The target is a DUF5615 domain-containing protein from Cyanobacteriota, and the sequence used here may be just one domain of it.

Target sequence: MKFLIDEDLSPNVARHLCEKLLLDAVAVRDRGLLGVNDRQILEYAFNEDRILITANICDFEKFASEVEVHAGIVFIQEGDLLRNEQIEICIQAVGLIQQEIENDGDMINRVLYISLDGTKELKTLP

Starting minibinder, 65 residues long: STLAEKLPEFFALIERTHDRLVDLVRSGADEAEIEETRSRLKMYIAGYGREFERYLERQARKAAQ

Predicted complex (target, then binder):
């Protein structure tokens, strides 16, 4: 499974997922996508088969409800996490997604709300 | 939701998008709208192909168990 780390998170999140978890993760900043609107980010993620990880719930929740299909989104509910906390919550999110896929699930048109305290909710959107 | 449940809906999305594109071309619609619809159709076809391959891989894995 592949990930796209939104610009509101540290690019060190993508680096940690790649180097420590050996996952295919890239940051929006590193793909030349700064300044691209959020709808285009979501479409880029789908074209690349990447699950988007973001704390920008307001904008991306709207676009997730409007598109016909997307590759899945992780919504980090805290907006003020330190870099290491961002890494920790993303590790938790990856683990939950791995379990979902092992149980014959997928993230297509689904959103995972997650908090650092372990609160989680997986929903279909649209 | 399983891939098996989603694949027919995904295919229907391709069909609707294809039909929309044909109608736009026949009606002489704006080039930007035609290109947007064409781009979405390509995206959906590629996405369907990926999800269908995943479905086949899961079925093969289950059969080997």
């Amino acid at each position: 499974m592949k990930f796209l780390i939104d610009e509101d998170l540290s690019p060190n999140v993508a680096r940690h997922l790649c180097e420590k978890l050996l996952l295919d993760a890239v940051a929006v900043r590193d793909r030349g996508l700064l300044g691209v609107n959020d709808r285009q980010i979501l479409e880029y993620a789908f074209n690349e088969d990447r699950i988007l990880i973001t704390a920008n719930i307001c904008d991306f929740e709207k676009f997730a409800s409007e598109v016909e299909v997307h590759a899945g989104i992780v919504f980090i509910q805290e907006g003020d996490l330190l870099r290491n906390e961002q890494i920790e919550i993303c590790i938790q999110a990856v683990g939950l997604i791995q379990q979902e896929i092992e149980n014959d699930g997928d993230m297509i048109n689904r959103v995972l709300y997650i908090s650092l305290d372990g609160t989680k909710e997986l929903k279909t959107l649209p | 939701s399983t891939l098996a449940e989603k694949l027919p809906e995904f295919f229907a999305l391709i069909e609707r998008t294809h039909d929309r594109l044909v109608d736009l071309v026949r009606s002489g619609a704006d080039e930007a709208e035609i290109e947007e619809t064409r781009s979405r159709l390509k995206m959906y076809i590629a996405g369907y192909g990926r999800e269908f391959e995943r479905y086949l891989e899961r079925q093969a894995r289950k059969a080997a168990q």

The site on the target combines the hydrophobic side chains of F46, V69, I101 and I108 with acidic ones, including E43, D49, E68, D104 and D106, many of them in loops. The binder meets it with two helices. The structures and every effect on binding described here are computational judgments drawn from a model of the interface, not measurements. Each mutant carries substitutions in the binder and is compared with the working design, the best one up to that point.

## Mutant 1

Combining L13Y, R50T and R54K is predicted to weaken binding greatly. In the starting design, L13 on helix 1 rests against target E68 and V69. On helix 2, R50 and R54 both form salt bridges with target D49, and R50 hydrogen-bonds to the backbone of target F46. The mutant cannot be placed reliably on the target, and the loss cannot be pinned on one substitution.

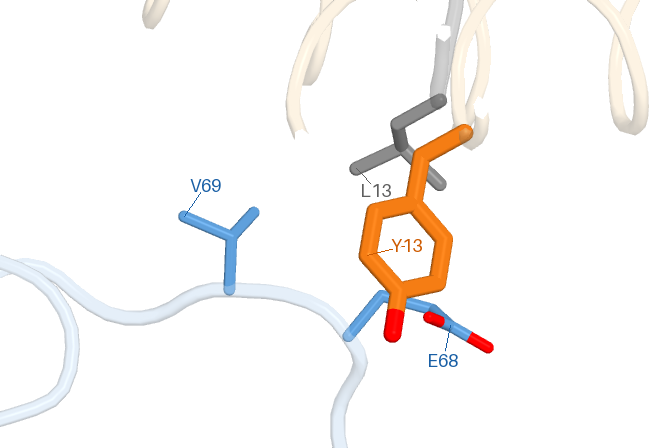
L13Y overlaid on the earlier design's pose, with the old side chain gray, the new one orange and target E68 and V69 blue. These views use one predicted model apiece and draw its polar contacts as dashes; the text goes by what most predictions agree on, which may be fewer bonds.

## Mutant 2

R40K, on helix 2, is predicted to strengthen binding and enters the working design. Neither side chain holds a steady contact with the target. Elsewhere, binder T2 now meets target D104 and binder Y44 meets target E68, so the benefit may be indirect.

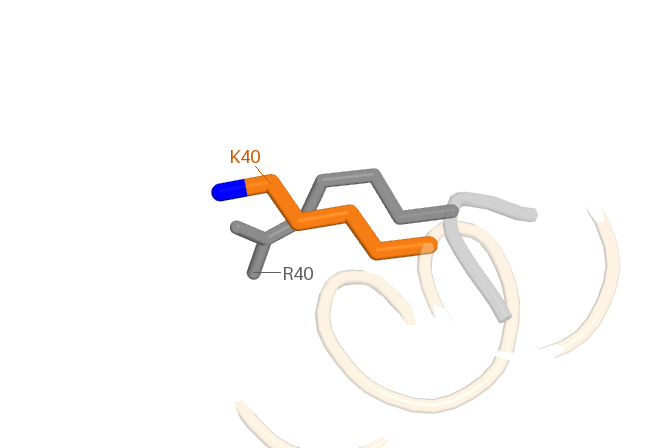
R40K, with no target residue near enough to draw.

## Mutant 3

R50W is predicted to weaken binding sharply. The arginine lies against target D49 and bonds to the backbone of target F46, whereas the tryptophan mutant has no dependable placement. A bulky neutral ring probably suits this polar, acidic spot poorly.

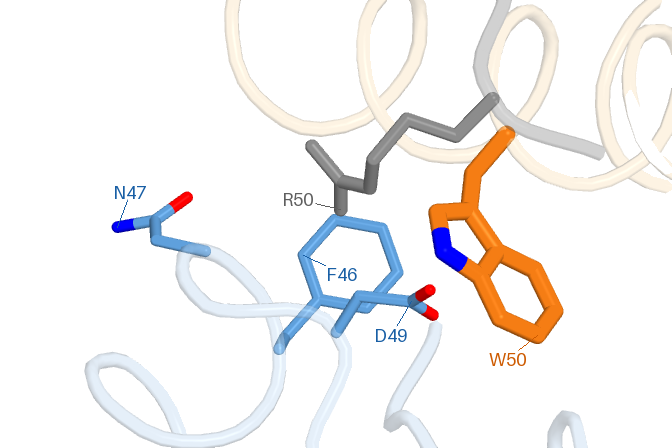
R50W overlaid on the earlier design's pose, with target F46, N47 and D49.

## Mutant 4

With D23S, predicted binding is essentially unchanged. Neither residue engages the target steadily from this helix 1 position, and D23 stays.

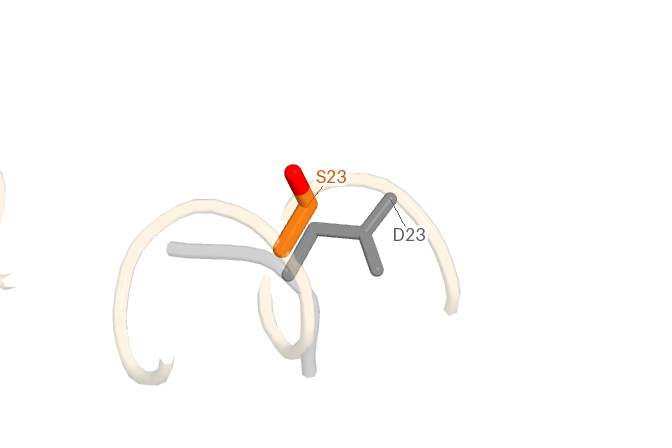
D23S, with no target residue near enough to draw.

## Mutant 5

Together, K6F, K42E and E51R are predicted to strengthen binding, and all three are carried forward. On helix 1, K6 only grazes the target, while F6 settles against target I108 and N109. Binder position 42 has no steady contact either way. On helix 2, E51R keeps contact with target I108 and removes a negative charge near target D49 and D106.

Nearby, binder F10 gains target I108, R50 adds a bond to the backbone of target N47, and R54 moves its salt bridge from target D49 to D106. Better packing and less repulsion are both plausible, but this mutant does not separate them.

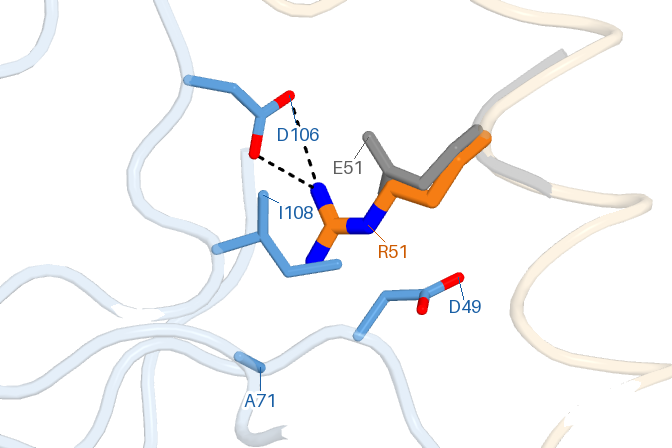
E51R with target D49, A71, D106 and I108.

## Mutant 6

S1G is predicted to leave binding about the same. The terminal serine brushes target G105, D106 and R110. Glycine makes a backbone hydrogen bond to that arginine without evident benefit, so S1 stays.

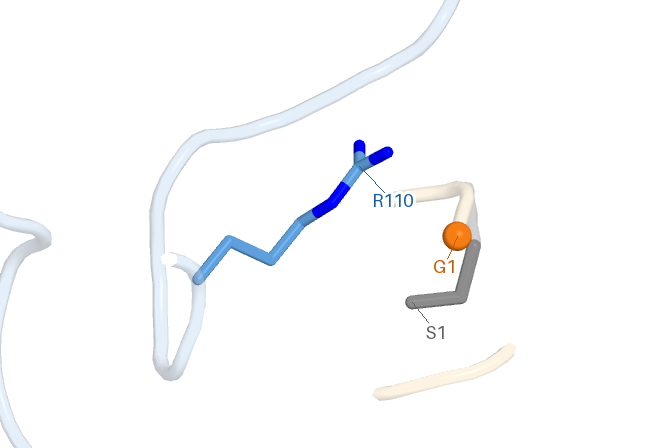
S1G with target R110.

## Mutant 7

M43R, on helix 2, is predicted to weaken binding. Methionine lies across target E43, F46 and N47. Arginine gains a salt bridge with target E43 but loses F46. Binder K40 also pairs with target E68, and binder Y44 trades packing against that glutamate for a hydrogen bond. The new polar contacts apparently do not repay the lost packing.

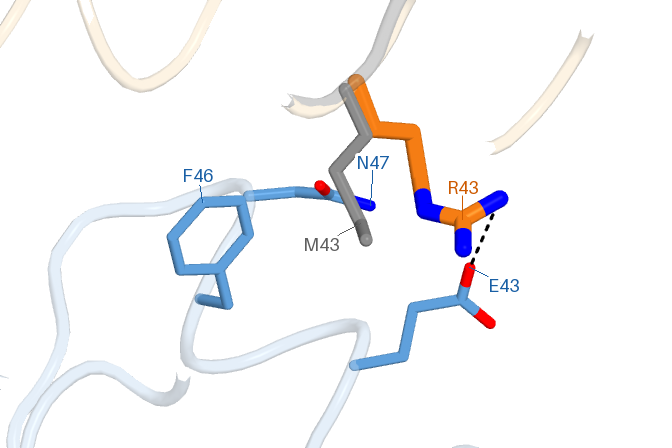
M43R with target E43, F46 and N47.

## Mutant 8

S1N makes no appreciable difference to predicted binding and is not kept. Like serine, asparagine only skims target G105, D106 and R110, adding a faint touch on target T124.

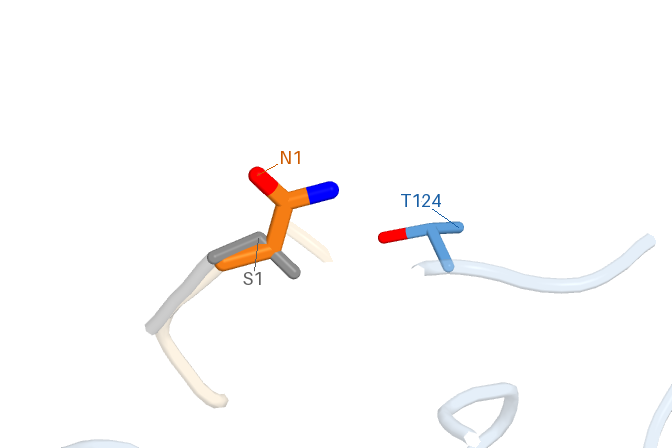
S1N with target T124.

## Mutant 9

R51T is predicted to strengthen binding greatly, and this becomes the working design. Threonine actually makes less contact with target I108 than arginine does. The gains lie elsewhere: binder R16 forms a salt bridge with target E68, and binder R58 reaches target I101. A compact side chain here may let both helices seat better.

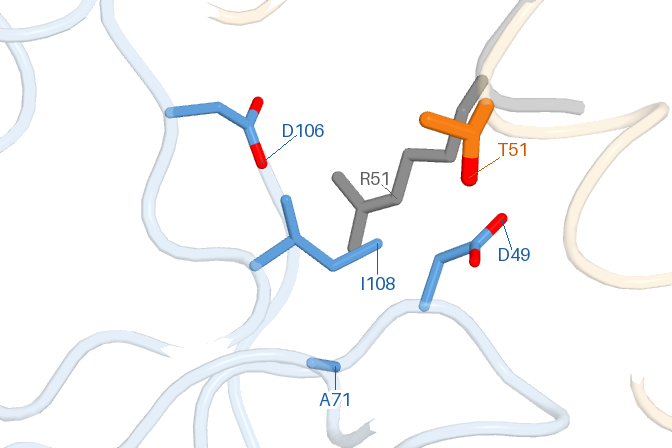
R51T with target D49, A71, D106 and I108.

## Mutant 10

On its own, R50T is predicted to weaken binding. Threonine still touches target D49, but gives up the salt bridge to it and the hydrogen bonds to the backbone of target F46 and N47. It presumably lacks the reach as well as the charge.

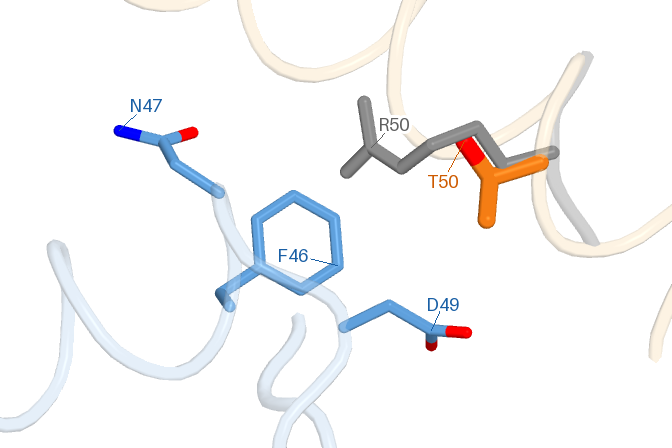
R50T with target F46, N47 and D49.

## Mutant 11

The helix 1 substitution F10L is predicted to weaken binding. Phenylalanine spans target F46, V69 and I108, while leucine holds none of them steadily. Binder F6 picks up target V69 and binder T51 closes on target I108, but this seems not to replace the ring. The backbone hydrogen bond between binder L3 and target D104 also goes.

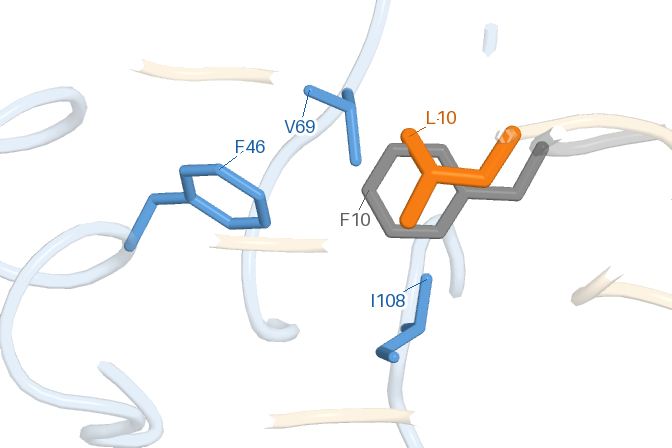
F10L with target F46, V69 and I108.

## Mutant 12

F6S is predicted to weaken binding by a large margin. The ring's packing against target I108 and N109 shrinks to a glancing contact with I108. That loss of buried surface likely outweighs the new contacts of binder S1 with the backbone of target D106 and binder T51 with target I108.

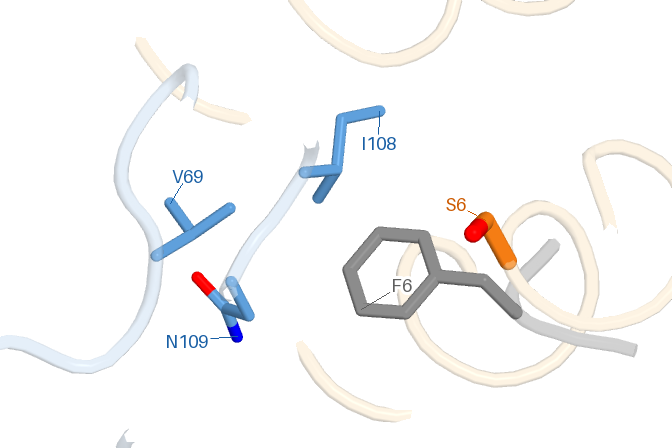
F6S with target V69, I108 and N109.

## Mutant 13

R50Y is predicted to weaken binding severely. Tyrosine lies against target F46 and D49 and keeps the bond to the F46 backbone, but loses target N47 and the D49 salt bridge. The links from binder L3 to target D104 and binder R16 to target E68 also break, suggesting that the ring disturbs the wider fit.

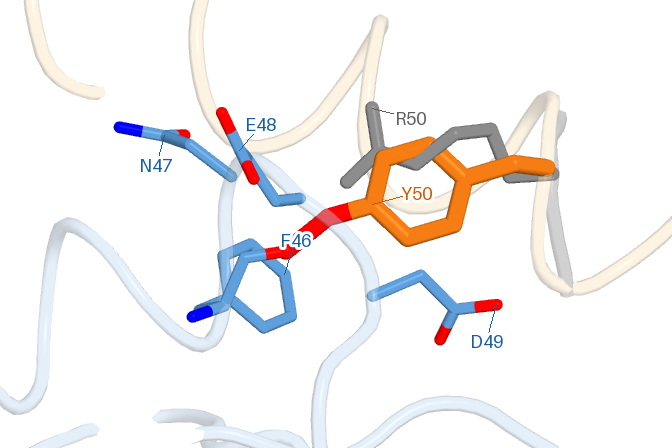
R50Y with target F46, N47, E48 and D49.

## Mutant 14

For R54L, the prediction is weaker binding. A salt bridge with target D106 becomes a marginal contact, and binder L3 loses its backbone bond to target D104. This acidic loop appears to prefer a positive partner.

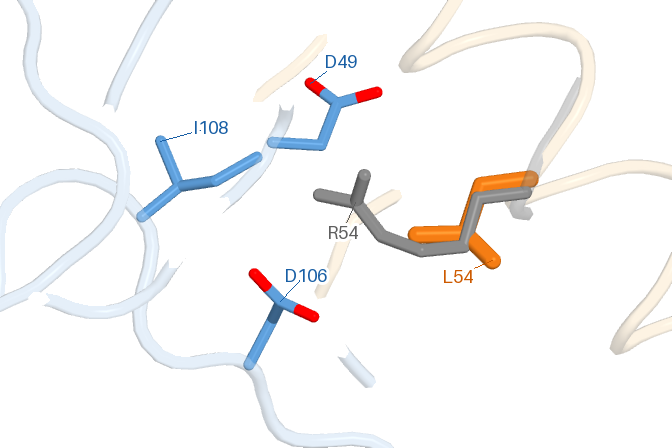
R54L with target D49, D106 and I108.

## Mutant 15

T2H leaves predicted binding much as it is, and T2 stays. In the binder's N-terminal loop, threonine leans on target D104. Histidine bonds to the target backbone at D104 and I108 and contacts target G105, D106 and R110. Binder F6 gains target V69, but binder L3, F10 and L13 lose contacts with target D104, I108 and V69, respectively. The changes may simply cancel.

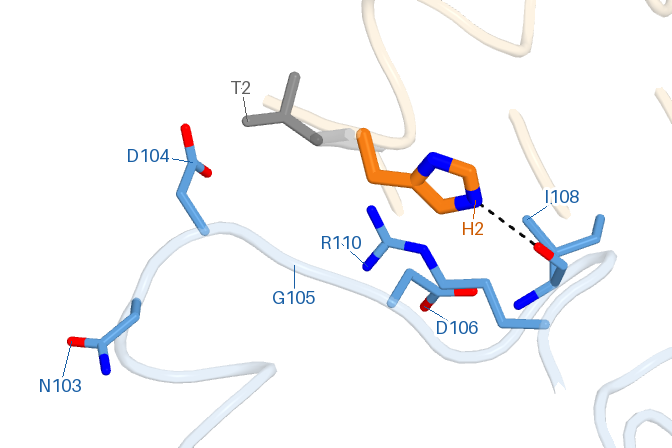
T2H with target N103, D104, G105, D106, I108 and R110.

## Mutant 16

The combination of F6M, Y44R and K62L is predicted to weaken binding greatly. It alters the ring on target I108 and N109, the ring on target E68 and V69, and the lysine paired with target D104. No trustworthy bound arrangement emerges, and each substitution's share is unknown.

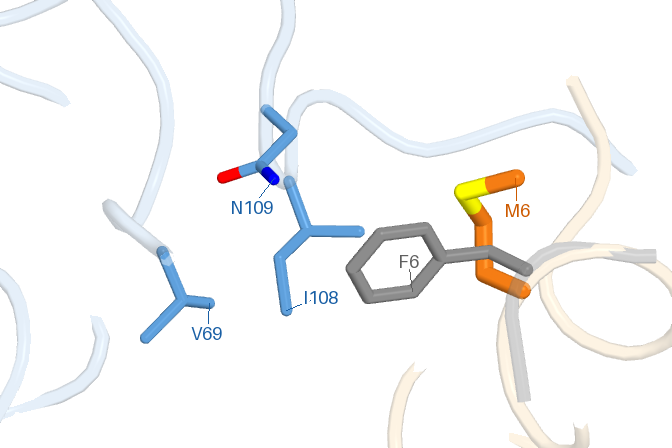
F6M overlaid on the earlier design's pose, with target V69, I108 and N109.

## Mutant 17

F6L is predicted to weaken binding. Leucine keeps target I108 but loses N109, and binder F10 lets go of target I108 as binder T51 moves onto it. Hydrophobicity alone seems insufficient without the breadth of a ring.

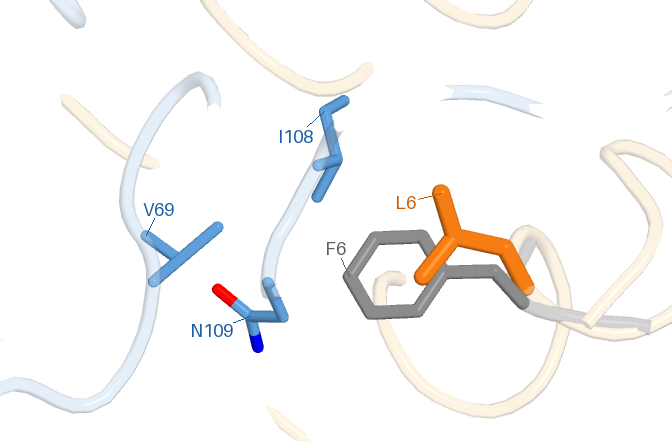
F6L with target V69, I108 and N109.

## Mutant 18

With F6Y, binding is predicted to hold about steady. Tyrosine still covers target I108 and hydrogen-bonds to target N109. The shared aromatic ring is probably what matters, and F6 is retained.

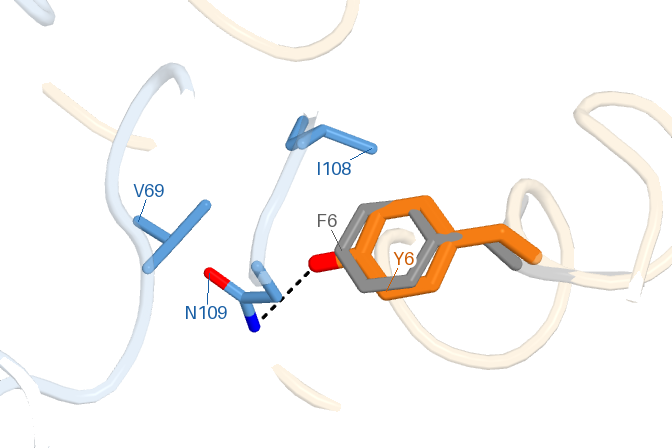
F6Y with target V69, I108 and N109.

## Mutant 19

T51Y is predicted to weaken binding. Where threonine only grazes target I108, tyrosine presses against it and hydrogen-bonds to target D49. However, binder R50 loses its packing against D49, and binder L3 and R16 lose their links to target D104 and E68. As with arginine here, a large side chain seems to buy local contact at the expense of overall fit.

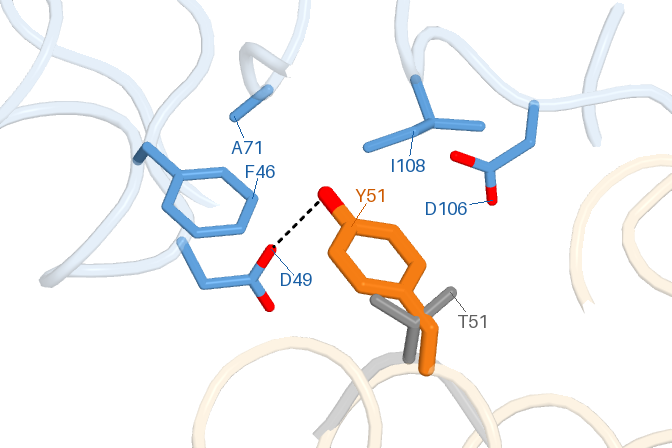
T51Y with target F46, D49, A71, D106 and I108.

## What this target wants

The best design is mutant 9, which differs from the start by K6F, R40K, K42E and E51T and is predicted to bind far more strongly.

Final sequence: STLAEFLPEFFALIERTHDRLVDLVRSGADEAEIEETRSKLEMYIAGYGRTFERYLERQARKAAQ

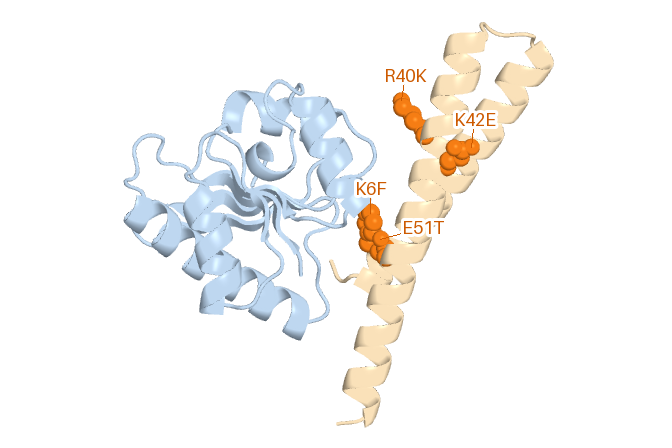
The final complex, with the target pale blue, the binder pale orange and side chains that differ from the start as orange spheres.

The predictions favor a hydrophobic center bordered by positive charge. Binder position 6 needs an aromatic ring, phenylalanine or tyrosine, over target I108 and N109, and position 10 prefers phenylalanine across target F46, V69 and I108. Methionine at binder position 43 covers target F46. Binder L13 and Y44 cover target E68 and V69, though neither is varied alone.

Among the charges, the predictions favor arginine at binder position 50, for target D49 and the neighboring backbone, and at 54, for target D106. Binder R16, R58 and K62 add modelled salt bridges to target E68, D106 and D104, respectively. Binder position 51 does best with a compact threonine, while positions 1, 2 and 23 tolerate the substitutions tried.

On the same computed evidence, a binder should avoid leucine or serine at 6, leucine at 10 or 54, arginine at 43, bulk at 51, and any loss of the arginine at 50, above all to an aromatic ring.